# Side-chain edits in a nanobody against a Phaseoleae S-protein homolog

The starting design is a 117-residue nanobody modelled against an S-protein homolog from Phaseoleae. All structures and binding effects here come from computation, not measurement.

Target sequence: MSSWGRSVSSLWVLMLLLLSAKNGMTVVKVTNCLDLDLTIYCSNLGPMLHLIHPGSFYELNNSSGSTYGKSPFFCFFQWEDAFNNFDMCVPSEGGGCKQCNWFISQHGPCRYEGANRICGRWN

Starting design: QWQLVESGGGLVQAGGSLRLSCTASGFTSSNYFMGWYRQTAGNEREWVAFINGGGDTAYADSVKGRFTISRDNAKNTVYLQMNSLKPEDTAVYYCAAGSLSLNKESWGQGTPVTVSS

A model of the two together, with the target as the first chain:
């Protein structure tokens, strides 16, 4: 039995972990708490629409390396006749955005820090 | 197949105006949104403006108050009126479109705009 394969696998895993940490990947989760379909359009991530059914979620990330603007989590939120926008980036101490879980309702976008509910206002 | 054709780019002096057009073909519904993006030399493409099927609009901070997006659904055409142009607005301008019903996006070929100081 050769230890060669184990060593190579460990190096690949370590390299992937270092690349991920180096790149500062951020994930923002968006959960639709409306009773209606929610359409989101994050213009700085591209011209693609994302449909989120009631109770479902979508995960946004900036790992592609290409964004069409400086605020990748600035998005438009549309349901029925409502059309709103909001920047889901919570500033991180080291720059960039915190990983966040946003809940979308008719009252606006909210997130939690522990037991604390923190809500933004539509722009 | 959606096809997007931009026109109206060119050379203009700072403080001047240009109007870009983007005509879409191959669409069977007016329920789509269109946007303008731009790319300066050596940089990533950036979002400029957005208009949805209902006529709601939004703009990047760098162009608010100077650029106006509008649409003519009868012609399947979206316009970008660019006023008070600055040398920083020099870029290739791209039209893009997307539709929920097709789950697709499409890009035009780009139209160059040069703003001389």
């Amino acid at each position: 039995m050769s230890s060669w394969g184990r060593s190579v696998s460990s190096l690949w895993v370590l390299m992937l972990l270092l690349l991920s940490a180096k790149n500062g990947m951020t994930v923002v989760k968006v959960t639709n708490c409306l009773d209606l379909d929610l359409t989101i359009y994050c213009s700085n991530l591209g011209p693609m629409l994302h449909l989120i059914h009631p109770g479902s979620f979508y995960e946004l990330n900036n790992s592609s390396g290409s964004t069409y603007g400086k605020s990748p989590f600035f998005c438009f939120f549309q349901w029925e006749d409502a059309f709103n926008n909001f920047d889901m980036c919570v500033p991180s101490e080291g720059g960039g955005c915190k990983q966040c879980n946003w809940f979308i309702s008719q009252h606006g976008p909210c997130r939690y820090e522990g037991a604390n509910r923190i809500c933004g206002r539509w722009n | 197949q959606w096809q997007l054709v931009e026109s109206g780019g060119g050379l203009v002096q700072a403080g001047g105006s240009l109007r870009l057009s983007c005509t879409a073909s191959g669409f069977t519904s007016s329920n789509y949104f269109m946007g303008w993006y731009r790319q300066t030399a050596g940089n990533e493409r950036e979002w400029v403006a957005f208009i949805n099927g209902g006529g709601d609009t939004a703009y990047a901070d760098s162009v608010k108050g100077r650029f106006t997006i509008s649409r003519d659904n009868a012609k399947n055409t979206v316009y970008l009126q660019m006023n008070s142009l600055k040398p920083e607005d020099t870029a290739v301008y791209y039209c893009a479109a997307g539709s929920l019903s097709l789950n697709k996006e499409s890009w035009g070929q780009g139209t160059p705009v040069t703003v001389s100081s």

Numbering runs sequentially along each chain, without an antibody scheme.

The binder gathers around a target loop, with F33, Y37, A96, E105 and W107 all touching the target's P47. Binder Y37 also hydrogen-bonds to target Y41 and the backbone of target S43. On the target's strands, Y41, F74, F76 and F83 form an aromatic surface that meets the binder's framework residue W47 and CDR2 residues F50, D56 and A58.

Each variant is made from, and compared with, the parent: the best design so far. Edited positions always belong to the binder.

## D to Q at position 56, L to I at 100, E to W at 105

When introduced together, these edits are predicted to impair binding severely. In the parent, D56 touches target F83, L100 meets target T39 and L49, and E105 lies against target P47 and M48, hydrogen-bonding to the latter's backbone. Tryptophan cannot accept a hydrogen bond as glutamate does, but the variant has no reliable pose, and no single edit can be blamed.

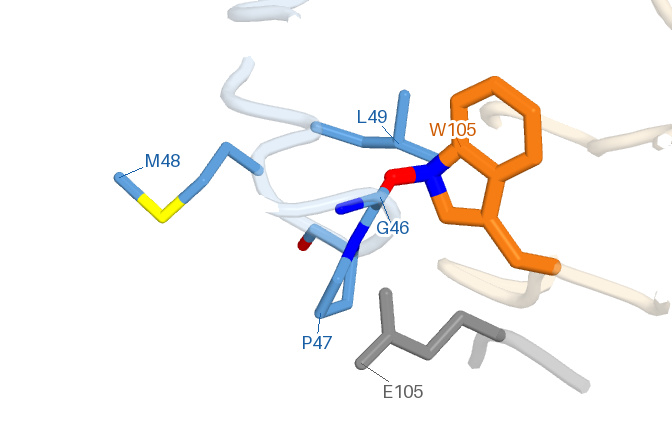
E to W at position 105 beside target G46, P47, M48 and L49, with the old side chain gray, the new one orange and target residues blue. Each close-up shows one of several predicted models, with close polar atoms joined by dashes; the text goes by what most predictions agree on, which may be fewer bonds.

## N to Y at position 52

With tyrosine here, the interface is expected to become much weaker. N52, in CDR2, only grazes target Q78 and F83. A large ring may be hard to accommodate, though its placement is too uncertain to show this.

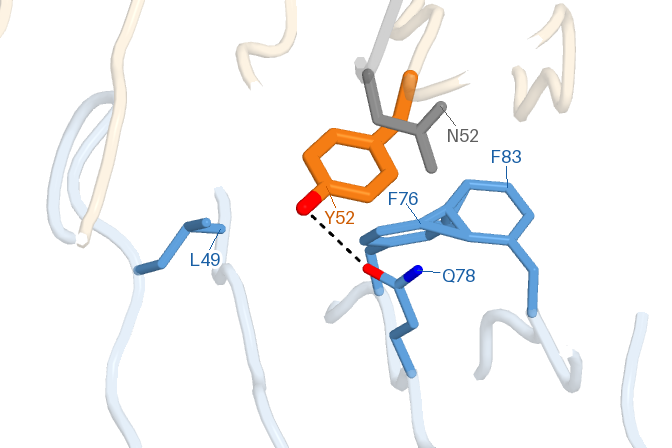
N to Y at position 52, with target L49, F76, Q78 and F83.

## N to H at position 52

The computed outcome for histidine, relative to the parent, is a large loss. It is smaller than tyrosine and still polar, yet finds no dependable placement near target Q78 and F83. The two results suggest that rings suit this position poorly.

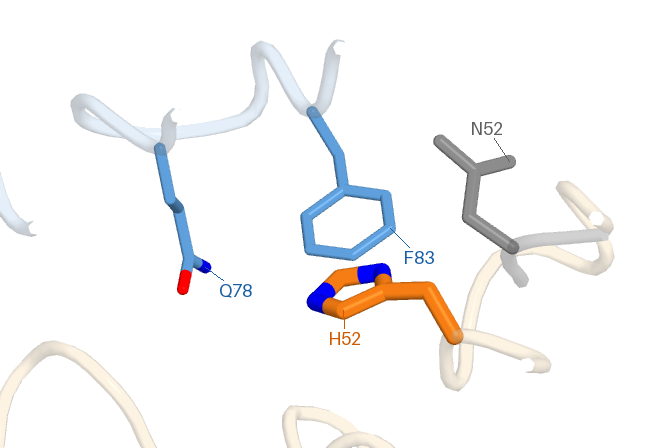
N to H at position 52, with target Q78 and F83.

## F to K at position 50

The lysine variant is predicted to bind far less avidly than the parent. F50 rests against target Y41 and F83. The new contacts are uncertain, but replacing a ring with a charged chain probably sacrifices aromatic packing.

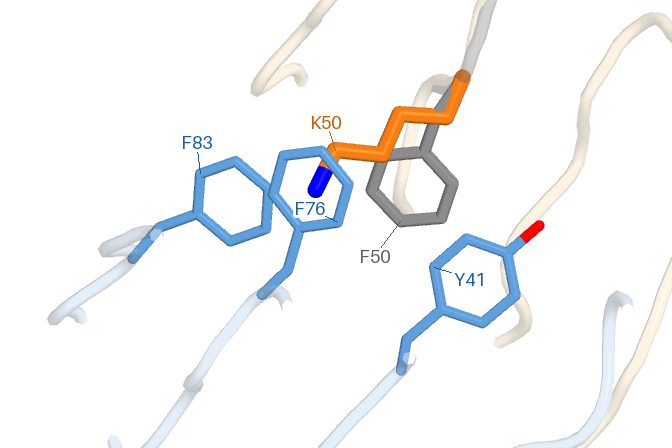
F to K at position 50, overlaid on the parent's pose, with target Y41, F76 and F83.

## K to M at position 104

Placed in this binder, methionine sharply impairs predicted binding. K104, in CDR3, only brushes target M48, and the variant cannot be positioned reliably. So slight a contact does not explain so large a loss.

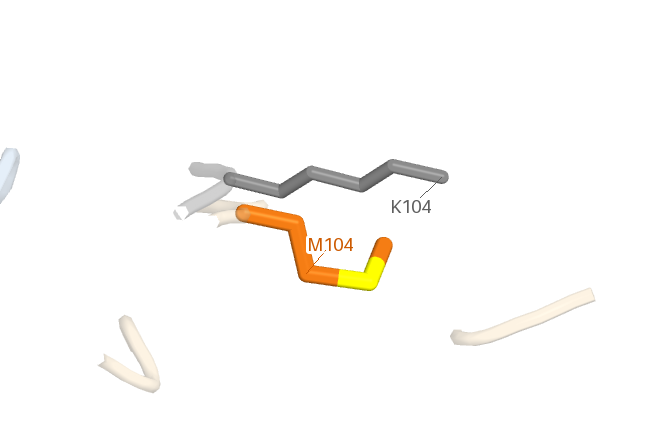
K to M at position 104, with no target residue close enough to draw.

## F to M at position 50

Under this edit, the modelled interface becomes weaker, though less drastically than with lysine. No trustworthy pose emerges. Methionine keeps the hydrophobic character, so target Y41 and F83 may also favor phenylalanine's flat shape.

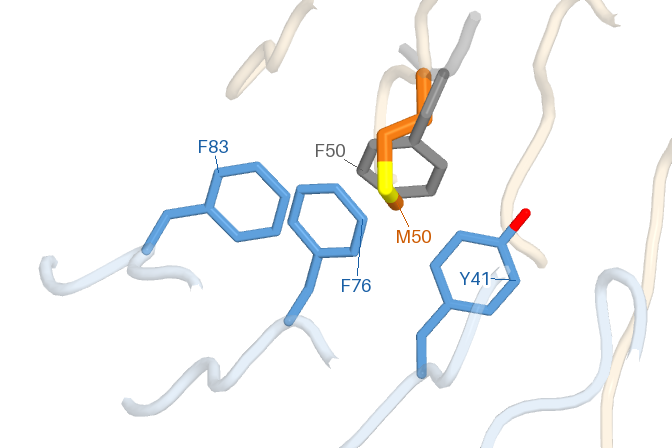
F to M at position 50, with target Y41, F76 and F83.

## D to E at position 56, G to A at 98, N to I at 103

Against the parent, the predicted result is a large loss. D56 contacts target F83, while in CDR3, G98 skims target P47 and N103 skims target M48 and L49. The replacements add length or hydrophobic bulk, but their effects cannot be separated and their contacts are unresolved.

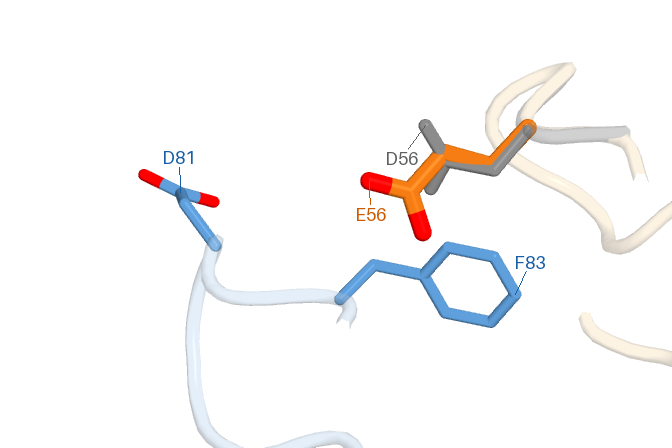
D to E at position 56, overlaid on the parent's pose, with target D81 and F83.

## F to G at position 33, S to Y at 99, K to S at 104

This variant is expected to bind much less tightly than the parent. F33, in CDR1, covers target Y41, P47 and L49, whereas S99 and K104 hardly reach the target. Glycine removes that hydrophobic cover, a plausible cause, although the edits come together and the pose is uncertain.

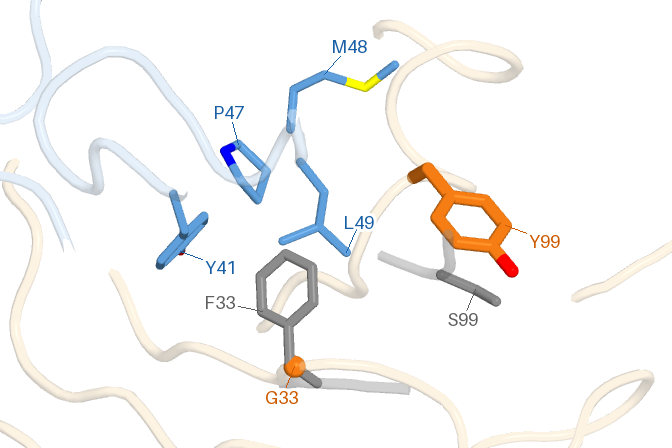
F to G at position 33 and S to Y at 99, overlaid on the parent's pose, with target Y41, P47, M48 and L49.

## N to E at position 52, D to Y at 56, G to A at 98

Together, these edits greatly impair computed binding. Larger side chains replace N52 and D56 near target F83, and G98 gains a methyl group near target P47. Crowding is possible, but no reliable structure confirms it.

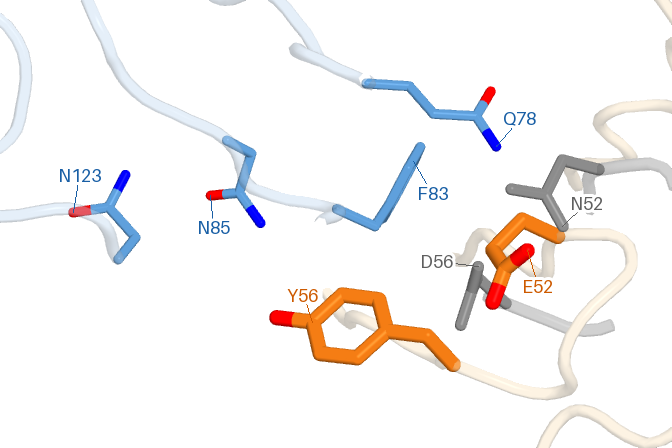
D to Y at position 56 and N to E at 52, with target Q78, F83, N85 and N123.

## D to G at position 56, L to I at 100, E to F at 105

With these edits, the predicted interface becomes far weaker. The side chain touching target F83 disappears, and phenylalanine cannot reproduce glutamate's hydrogen bond to target M48. The new contacts are unknown. Isoleucine at 100 again accompanies an aromatic at 105, so either could contribute.

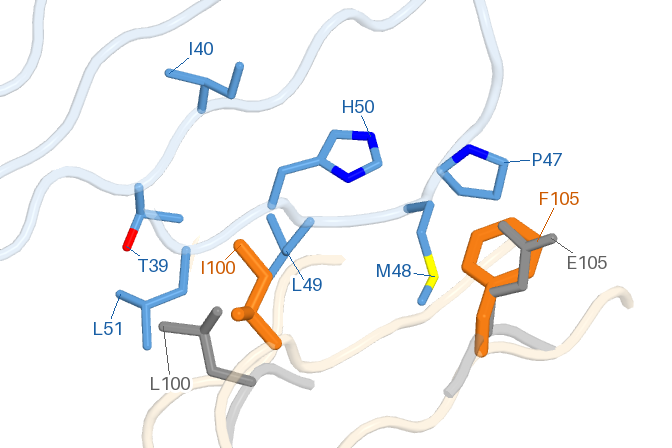
L to I at position 100 and E to F at 105, overlaid on the parent's pose, with target residues including T39, P47, M48 and L49.

## D to Q at position 56, A to N at 58, G to L at 98

The modelled outcome is a large loss relative to the parent. A58 offers a methyl group to target F76, a ring that polar asparagine may suit less well. Leucine could also crowd target P47, but without a settled pose both explanations are tentative.

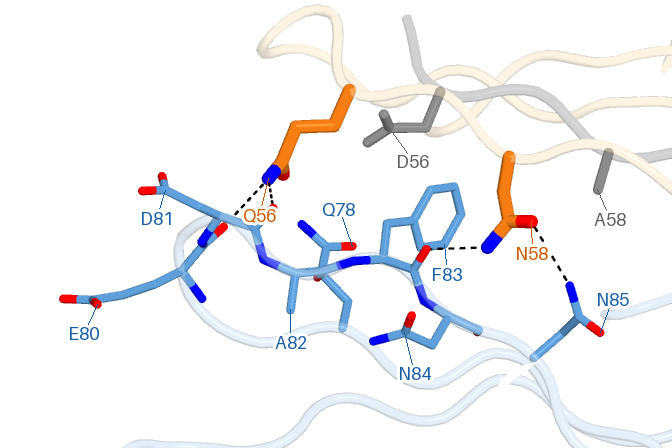
D to Q at position 56 and A to N at 58, with target Q78 and E80 through N85.

## N to R at position 52, D to L at 56, S to R at 99

This variant is predicted to hold the target far less well than the parent. Long, charged arginines replace small residues that lightly touch target Q78, F83 and L49. They may fit this largely nonpolar surface poorly, though none of the three new residues is placed with confidence.

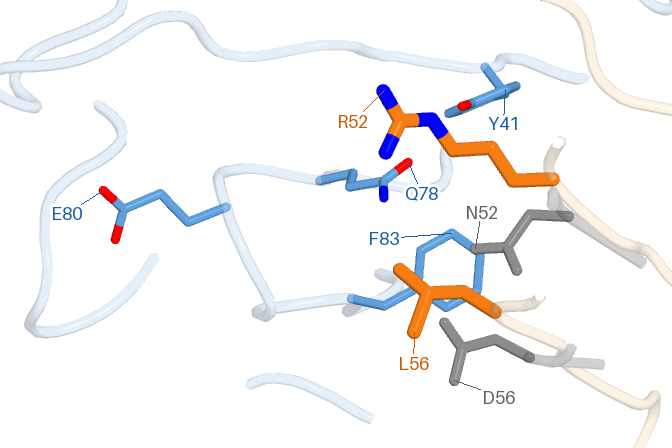
N to R at position 52 and D to L at 56, with target Y41, Q78, E80 and F83.

## S to G at position 30, F to L at 33, D to N at 56

When introduced together, these edits greatly improve predicted binding, and the variant becomes the parent. Position 30 makes no lasting target contact before or after. L33 keeps phenylalanine's contacts with target Y41, P47 and L49 using less bulk, and N56 still meets target F83, now without a charge.

Elsewhere, binder Y37 loses its hydrogen bond to target Y41 and gains packing and a backbone hydrogen bond at target G46. Binder F50 trades contact with target F83 for target S43. This suggests a subtle reseating of the interface, for which no single edit can be credited.

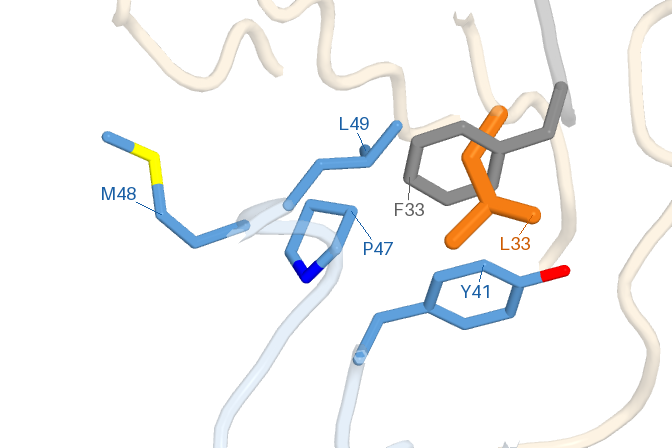
F to L at position 33, with target Y41, P47, M48 and L49.

## K to L at position 104

With leucine here, the interface is expected to become stronger, and the edit is carried forward. Like lysine, leucine only brushes target M48. Hydrophobicity alone is an insufficient explanation, since methionine fares badly in the earlier parent. Shape or the intervening edits may matter, but the contacts do not say.

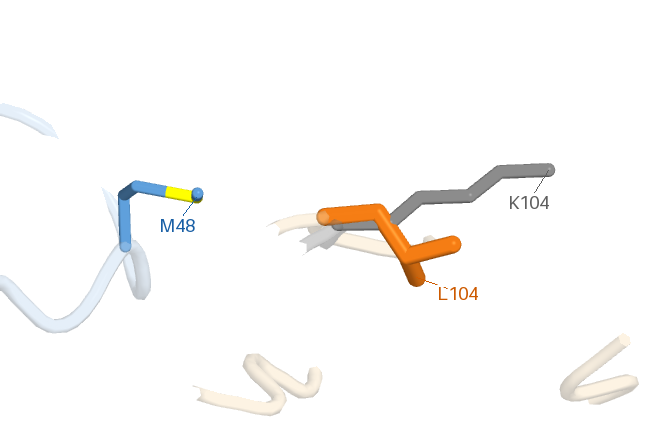
K to L at position 104, with target M48.

## S to F at position 29, N to G at 56, G to L at 98

Compared with the updated parent, the computed outcome is a large loss. S29 has no stable target contact, N56 rests on target F83, and G98 grazes target P47 and L49. The new pose is unreliable. Every variant enlarging G98 fares poorly, suggesting a need for space or flexibility, though other edits always accompany it.

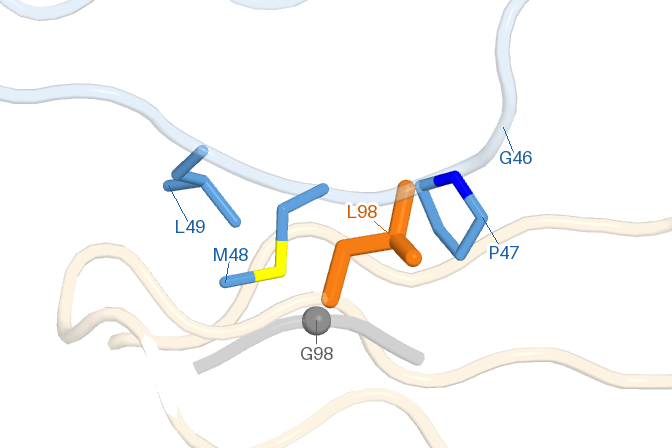
G to L at position 98, overlaid on the parent's pose, with target G46, P47, M48 and L49.

## N to Y at position 52 in the updated parent

The tyrosine variant is predicted to bind far less avidly than the parent. Here N52 hydrogen-bonds to target Y41 and Q78, and tyrosine replaces those bonds with packing against target L49 and Q78.

Binder G98 and L100 gain backbone hydrogen bonds to target P47 and L49, respectively. L100 also exchanges packing on target L49 and L51 for M48, and binder F50 loses target P47. The new contacts apparently fail to make up for the compact amide's fit.

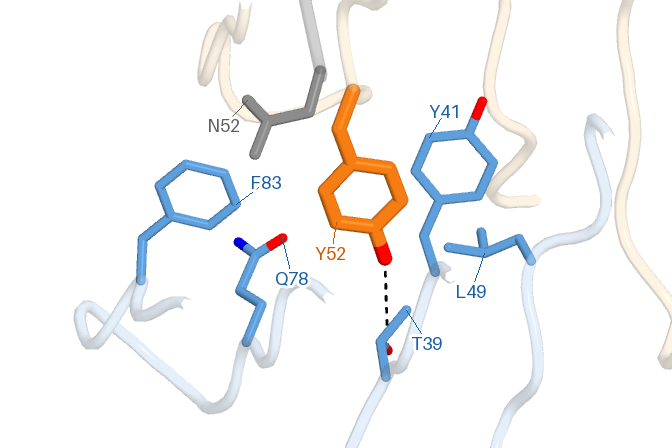
N to Y at position 52, with target T39, Y41, L49, Q78 and F83.

## The best design and what the target wants

The best design carries S to G at position 30, F to L at 33, D to N at 56 and K to L at 104. It is predicted to bind far better than the start, with a confidently modelled interface.

Final sequence: QWQLVESGGGLVQAGGSLRLSCTASGFTSGNYLMGWYRQTAGNEREWVAFINGGGNTAYADSVKGRFTISRDNAKNTVYLQMNSLKPEDTAVYYCAAGSLSLNLESWGQGTPVTVSS

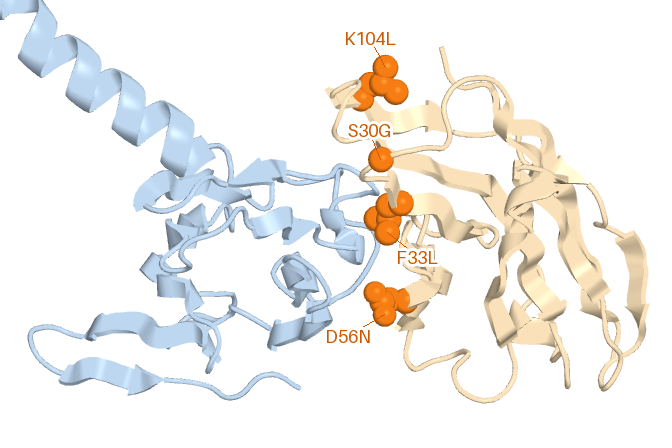
The final complex, with the target pale blue, the binder pale orange and side chains that differ from the start as orange spheres.

The predictions favor a binder that surrounds target P47 using L33, Y37, F50, A96, E105 and W107, with Y37 hydrogen-bonding to the backbone of target S43 and G46. Binder L100 covers target L49 through L51, while binder W47 and A58 meet target F76.

Single edits give the clearest preferences: aromatic phenylalanine at 50, compact, hydrogen-bonding asparagine at 52, and leucine over lysine at 104. Glycine at 30, leucine at 33 and neutral asparagine at 56 are favored as a set.

The predictions disfavor rings at 52 and flexible or charged replacements at 50, as well as methionine at 104 in the starting design. More tentatively, because the evidence comes from combined edits, they argue against enlarging G98 or S99, removing the side chain at 33 or 56, and pairing isoleucine at 100 with an aromatic at 105.